Designing a minibinder against a DUF2190 family protein

A tryptophan, with its broad ring and hydrogen-bonding nitrogen, is the most distinctive residue of this site on a DUF2190 family protein from the Rhizobium/Agrobacterium group.

Target: MVDKIKIKRQAGTPSERQVETTVDDVIKDVGTAPEFIPASTLTLTDKHQGRLLAFTAACTVTIPAGLRGGFSCGWLQAGTGAITFAASGVTVNSFEGKVKSAGQWAAGGIAAIEAEKFLLYGNMGD

Starting 64-residue helical binder: SSLEELEEEIEKAFEGGEISEALKLLEEYLKEWAEEQGYEISEEDLLRMVVQQAIEIKRELESQ

A model of the two together, with the target as the first chain:
Amino acid sequence: MVDKIKIKRQAGTPSERQVETTVDDVIKDVGTAPEFIPASTLTLTDKHQGRLLAFTAACTVTIPAGLRGGFSCGWLQAGTGAITFAASGVTVNSFEGKVKSAGQWAAGGIAAIEAEKFLLYGNMGD
Amino acid sequence: SSLEELEEEIEKAFEGGEISEALKLLEEYLKEWAEEQGYEISEEDLLRMVVQQAIEIKRELESQ
């Protein structure tokens, strides 16, 4: 069994090389690439402006006062744990007041609509 | 094969604008593909690959 697996992998098929190359290319070609967040908590800062934040673990995301004017970013629940959004010193408005992502592969965004007032939108759930 | 069926479903989901479904199917595809190739891929790396592949697929579809 081990030798057969080793022989198969040792052959270095075009598909195998293509997969590794694709991963490397994606990671290195990060100009507009997502920022992956494996942490369980995140406080937004101006460094997140214009980024897509892809959460691989359940995370409480804090939207603080003092973010730049016109702040906006995207969010994506890539893992199975929900993203929970919390306000700190700001107003956050969302459809039906929902503050959690709906499930794996739910997507949306956060956008300033005026000073210290944000719209949270997308595939939200309970 | 199940990979060929998944490829068709993935394309259909992207073309139909069902992005969350497309991502779910793409995760299944990459997981099964890695298993057939004998690769061990961590959960985090798998999820990263799903997101990056989806972005590339969307770009390709929009350029047509």
């Amino acid at each position: 069994m081990v030798d057969k697996i080793k022989i198969k992998r040792q052959a270095g098929t075009p598909s195998e090389r293509q997969v590794e190359t694709t991963v490397d290319d994606v990671i290195k070609d990060v100009g507009t690439a997502p920022e992956f967040i494996p942490a369980s908590t995140l406080t937004l800062t101006d460094k997140h402006q214009g980024r897509l934040l892809a959460f691989t673990a359940a995370c409480t995301v804090t939207i603080p006062a003092g973010l730049r004017g016109g702040f906006s970013c995207g969010w994506l629940q890539a893992g199975t744990g929900a993203i929970t959004f919390a306000a700190s010193g700001v107003t956050v408005n969302s459809f039906e007041g929902k503050v959690k992502s709906a499930g794996q592969w739910a997507a949306g965004g956060i956008a300033a609509i005026e000073a210290e007032k944000f719209l949270l939108y997308g595939n939200m759930g309970d | 094969s199940s990979l060929e069926e998944l490829e068709e479903e993935i394309e259909k989901a992207f073309e139909g604008g069902e992005i969350s479904e497309a991502l779910k199917l793409l995760e299944e595809y990459l997981k099964e593909w890695a298993e057939e190739q004998g690769y061990e891929i961590s959960e985090e790396d798998l999820l990263r690959m799903v997101v990056q592949q989806a972005i590339e697929i969307k770009r390709e579809l929009e350029s047509q």

All structures and binding effects here are model predictions, not experimental findings. Each step makes substitutions in the current lead, the best binder so far, and only improvements carry forward.

Problem. Helix 3 takes methionine in place of Arg48, isoleucine in place of Val50 and tryptophan in place of Gln52. Is this variant predicted to bind more strongly than the start?

Solution. No, more weakly. Neither design docks in a reliable position, so contacts cannot explain why.

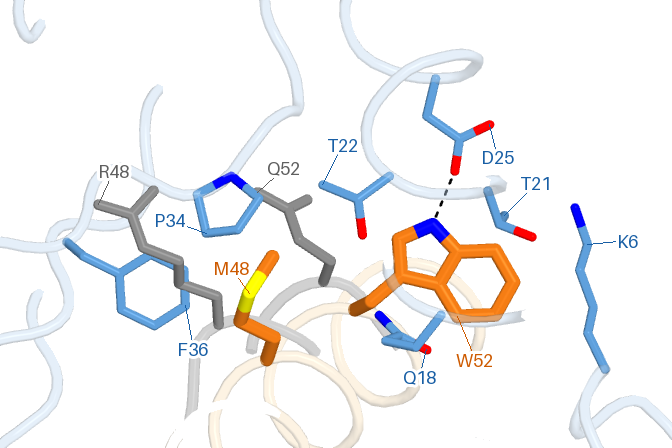
Binder Trp52 and Met48 with target residues including Pro34 and Phe36, with old side chains gray, new ones orange and target residues blue. In every panel, a dashed line is a polar contact in that particular model; some don't hold up in repeat predictions, and the text doesn't count them.

Problem. Would alanine in place of Leu23 (helix 2) and valine in place of Ile55 (helix 3) improve on the start?

Solution. No, a setback is predicted. Both trim hydrophobic side chains, but the binder's placement stays too uncertain to reveal a cause.

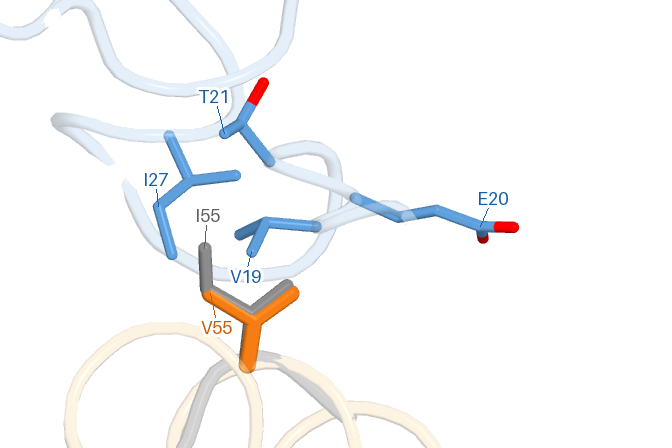
Binder Val55 with target Val19, Glu20, Thr21 and Ile27, the old binder overlaid on the new pose.

Problem. Do arginine in place of Trp33 (helix 2), lysine in place of Met49 and arginine in place of Glu62 (both helix 3) leave predicted binding unchanged?

Solution. No, predicted binding rises, and this becomes the current lead. The binder now has a credible pose, with Arg33 forming a salt bridge to target Asp3, while Lys49 and Arg62 make no lasting contact. Charge pairing may help, though no substitution is tested alone.

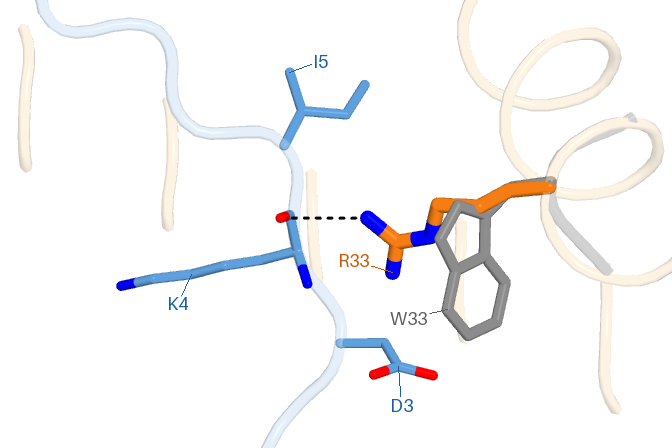
Binder Arg33 with target Asp3, Lys4 and Ile5, the old binder overlaid on the new pose.

Problem. The budget covers only predicted gains in binding. Does tyrosine in place of Leu23 qualify?

Solution. It doesn't; predicted binding falls. Leu23 rests against target Trp105, and with tyrosine the pose becomes uncertain. The larger, more polar ring probably fits poorly there.

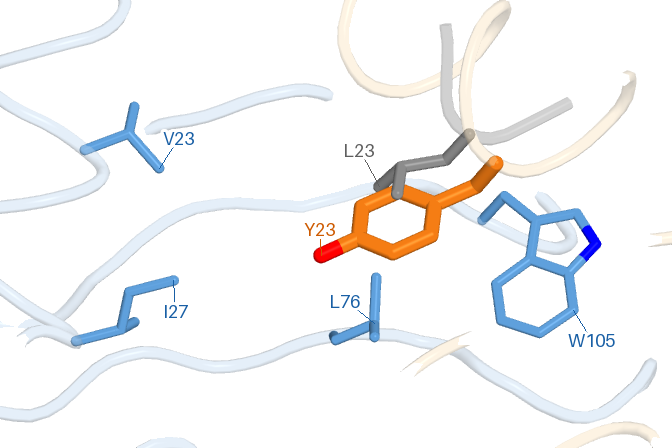
Binder Tyr23 with target Val23, Ile27, Leu76 and Trp105.

Problem. With arginine in place of Leu23 and isoleucine in place of Lys49, is the binder predicted to be stronger than the current lead?

Solution. No, far weaker, with no reliable pose. Lys49 has no steady target contact to lose, so the likelier cause is a charge replacing leucine beside target Trp105, though the two effects are not separated.

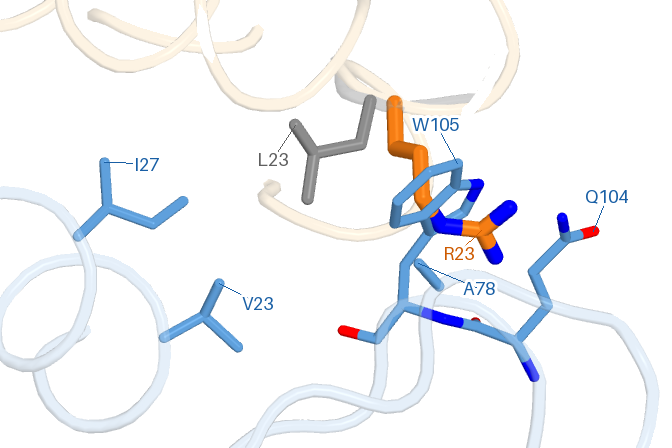
Binder Arg23 with target residues including Gln104 and Trp105, the variant overlaid on the earlier pose.

Problem. Would arginine in place of Glu15 (helix 1) and methionine in place of Lys58 (helix 3) improve the current lead?

Solution. Yes, an improvement is predicted, and both are kept. Glu15 only grazes target Arg9, whereas Arg15 hydrogen-bonds to the backbone of target Lys8 and lies against target Gln10, despite the like charge of target Arg17 nearby. Met58 finds a hydrophobic partner, target Ile27, where lysine has none. Binder Leu61 also gains contact with target Ile7. Either substitution could be responsible.

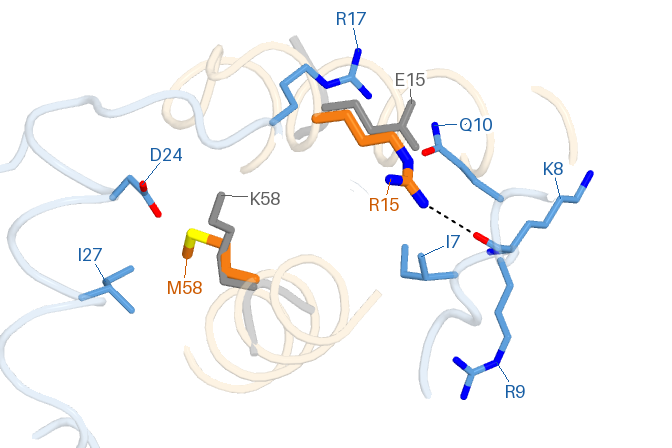
Binder Arg15 and Met58 with target residues including Lys8, Gln10, Arg17 and Ile27.

Problem. Does glutamate in place of Tyr29, on helix 2, leave modelled binding unchanged?

Solution. No, modelled binding drops. Both side chains touch target Ile5, but binder Ile10 loses its contact there, Arg15 its backbone hydrogen bond and Arg33 its salt bridge. The aromatic ring may help seat the target's N-terminal stretch.

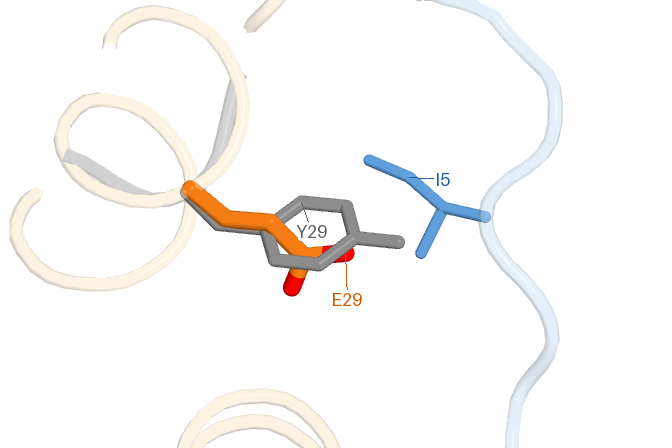
Binder Glu29 with target Ile5.

Problem. Only predicted gains earn funding. Does methionine in place of Tyr29, with arginine in place of Gln53 (helix 3), qualify?

Solution. It doesn't; computed binding goes down. Tyr29 leans on target Ile5, while Gln53 touches target Lys4 and hydrogen-bonds to the backbone of target Ile5. Neither replacement holds a steady contact, so either loss could matter.

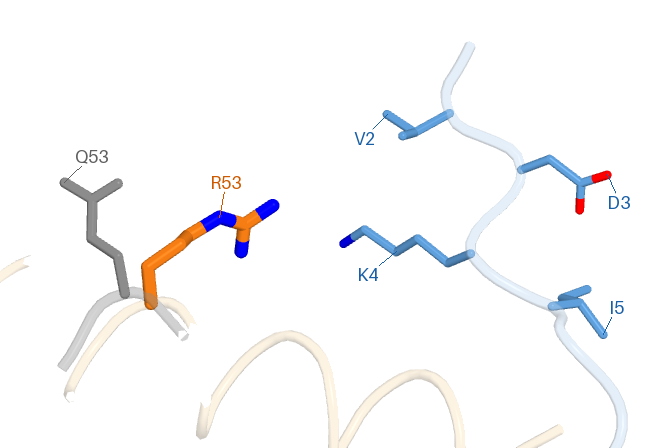
Binder Arg53 with target Val2, Asp3, Lys4 and Ile5.

Problem. With only arginine in place of Gln53, is the binder predicted to be stronger than the current lead?

Solution. Yes, stronger, and it takes over. Arg53 keeps the backbone hydrogen bond to target Ile5 and forms a salt bridge with target Asp3, which binder Arg33 gives up. Arginine's reach and charge plausibly allow both. Binder Ser20 also gains contact with target Trp105 and a hydrogen bond to target Asn123. The preceding setback therefore points to replacing Tyr29.

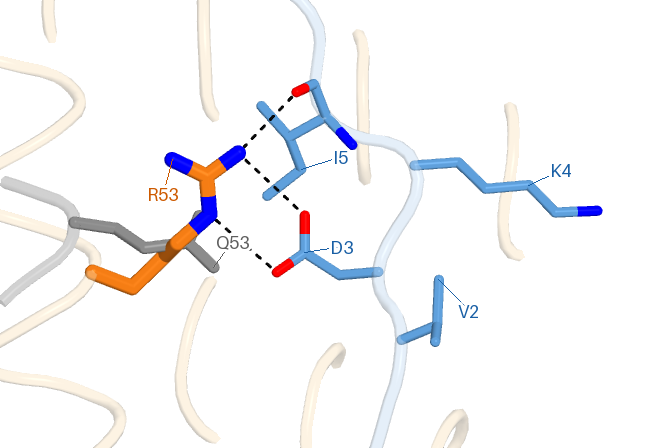
Binder Arg53 with target Val2, Asp3, Lys4 and Ile5.

Problem. Would switching to alanine in place of Gly16 (helix 1) and histidine in place of Glu27 (helix 2) improve the design?

Solution. Yes, the model predicts an improvement, and both carry forward. Like glutamate, His27 touches and hydrogen-bonds to target Trp105, and position 16 still has no steady partner. Binder Leu23 gains target Leu76, while some packing elsewhere lapses. Histidine's ring may suit the tryptophan, or alanine may steady its helix; the contacts do not settle which.

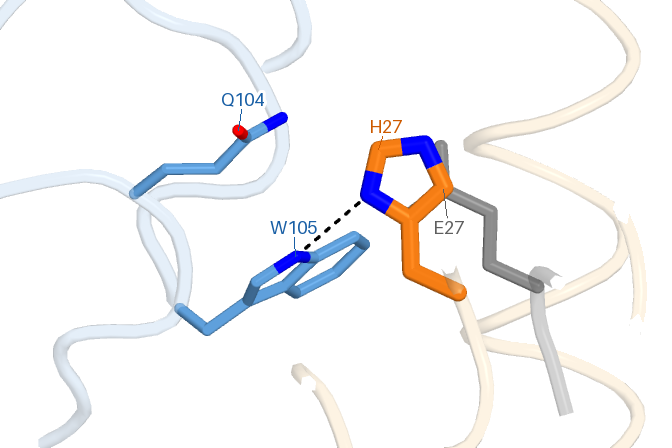
Binder His27 with target Gln104 and Trp105.

Problem. Do isoleucine in place of His27 and histidine in place of Leu47 (helix 3) leave predicted binding unchanged?

Solution. No, predicted binding falls sharply, and the pose becomes unreliable. Isoleucine's side chain cannot hydrogen-bond to target Trp105, and polar histidine replaces a leucine nestled against target Thr56, Ala78 and Trp105. Either could be costly.

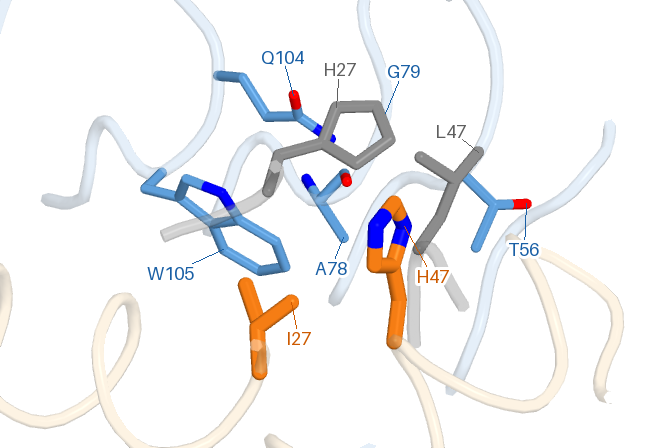
Binder His47 and Ile27 with target residues including Thr56, Ala78 and Trp105.

Problem. On a budget reserved for predicted improvements, do glutamate in place of Gln37 (helix 2) and glutamate in place of Asp45 (helix 3) qualify?

Solution. They don't; expected binding is flat. Neither original residue engages the target steadily. Glu37 merely brushes target Met1 and Val2, and Glu45 finds no partner.

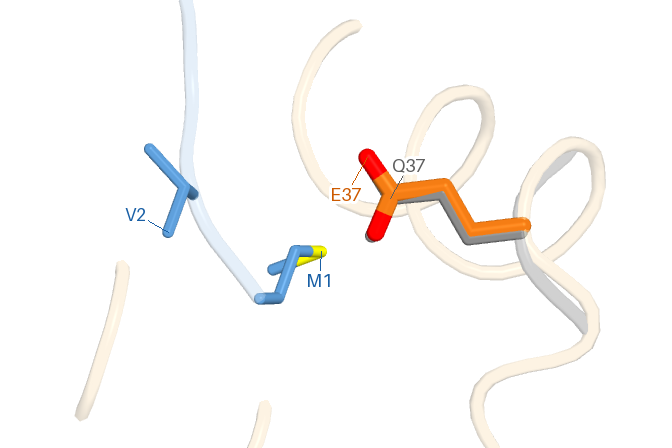
Binder Glu37 with target Met1 and Val2, the old binder overlaid on the new pose.

Problem. Does glutamate in place of Lys12, on helix 1, give a stronger predicted binder than the current lead?

Solution. No, an equivalent one. Neither side chain holds the target, which probably explains why reversing the charge is tolerated. A new contact between binder Gln64 and target Arg9 brings no evident benefit.

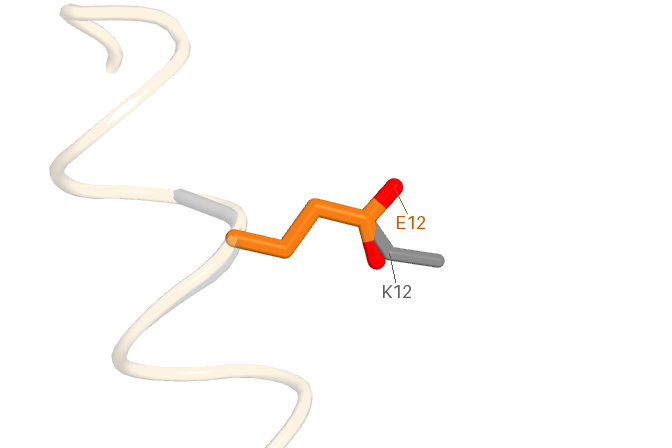
Binder Glu12, the old binder overlaid on the new pose, with no target residue close enough to draw.

Problem. Would proline in place of Lys24 (helix 2) and alanine in place of Arg59 (helix 3) improve the current lead?

Solution. No, a large setback is predicted. Position 24 still touches target Trp105, but the binder shifts: Ser20 and His27 lose their hydrogen bonds to that residue, and Leu23 leaves target Leu76. Position 59 has no steady contact either way, so helix distortion by proline is the likelier, though unproven, cause.

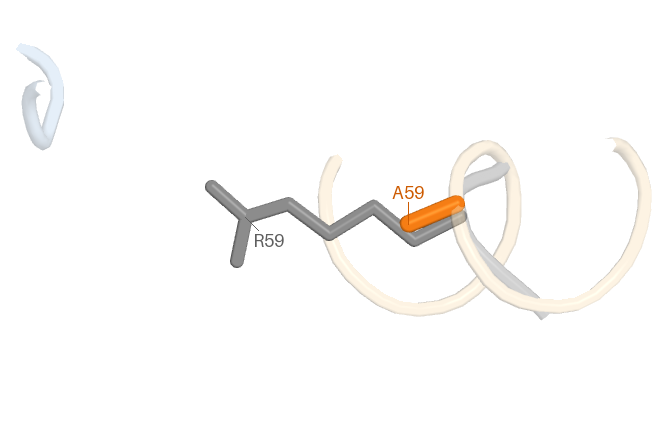
Binder Ala59, the old binder overlaid on the new pose, with no target residue close enough to draw.

Problem. Does leucine in place of Val50, on helix 3, leave computed binding unchanged?

Solution. No, computed binding drops steeply. Val50 sits against target Trp105, and with leucine no dependable pose remains. Both are hydrophobic, which suggests that size or shape is the constraint.

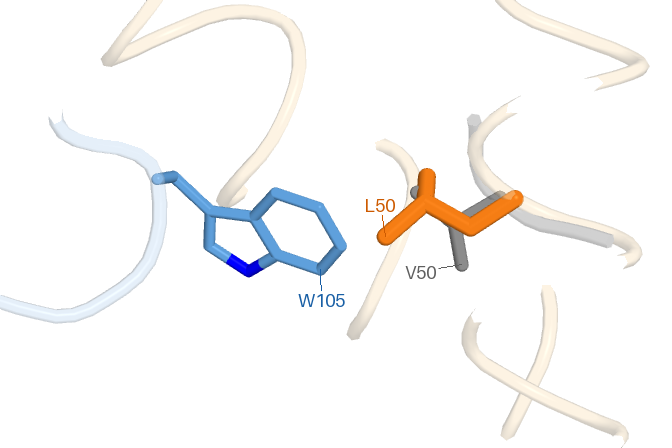
Binder Leu50 with target Trp105, the variant overlaid on the earlier pose.

Problem. If only predicted gains are worth paying for, does lysine in place of Arg48 qualify?

Solution. It doesn't; predicted binding holds level. Both long, positive side chains lie against target Phe36, apparently serving equally well. Binder Glu44 loses its hydrogen bond to target Thr56 at no evident cost.

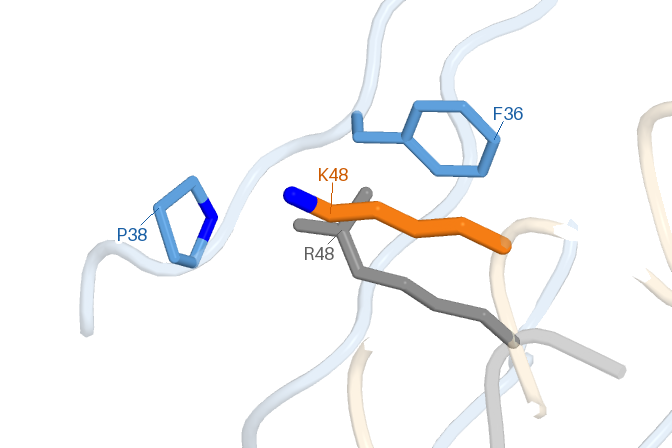
Binder Lys48 with target Phe36 and Pro38.

Problem. With methionine in place of Leu30 (helix 2) and glutamate in place of Asp45, is the binder predicted to be stronger than the current lead?

Solution. No, about equal. Leu30 has no steady target contact and Met30 only skims target Val2 and Asp3, probably too lightly to matter. Position 45 again stays unengaged.

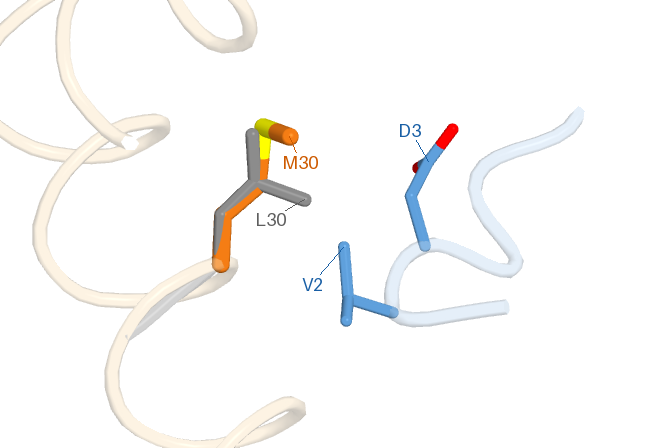
Binder Met30 with target Val2 and Asp3, the old binder overlaid on the new pose.

The best design comes from the tenth step and carries Arg15, Ala16, His27, Arg33, Lys49, Arg53, Met58 and Arg62. It is predicted to bind far better than the start, through a confidently modelled interface.

Final binder: SSLEELEEEIEKAFRAGEISEALKLLHEYLKERAEEQGYEISEEDLLRKVVQRAIEIMRELRSQ

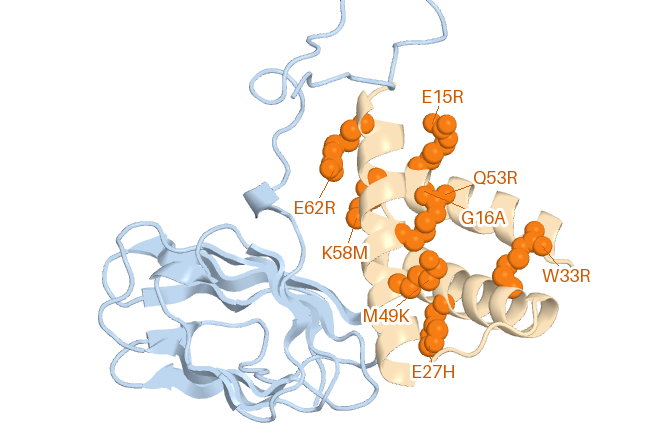
The final complex, with the target pale blue, the binder pale orange and side chains that differ from the start as orange spheres.

The predictions favor a binder that fits closely around target Trp105, using aliphatic side chains at Leu23, Leu47 and Val50, packing from Lys24, and hydrogen bonds from Ser20 and His27. Alongside, binder Val51, Gln52 and Ile55 cover the patch around target Pro34 and Phe36, though none is tested alone, and either arginine or lysine serves at position 48. Along the target's N-terminal stretch, the predictions favor aromatic Tyr29 against target Ile5 and positive Arg53 beside target Asp3.

They argue against tyrosine at binder position 23, leucine at 50, and glutamate or methionine at 29. Paired substitutions also cast doubt on arginine at 23, proline at 24, isoleucine at 27 and histidine at 47, while the changes tried at 12, 30, 37 and 45 offer no predicted gain.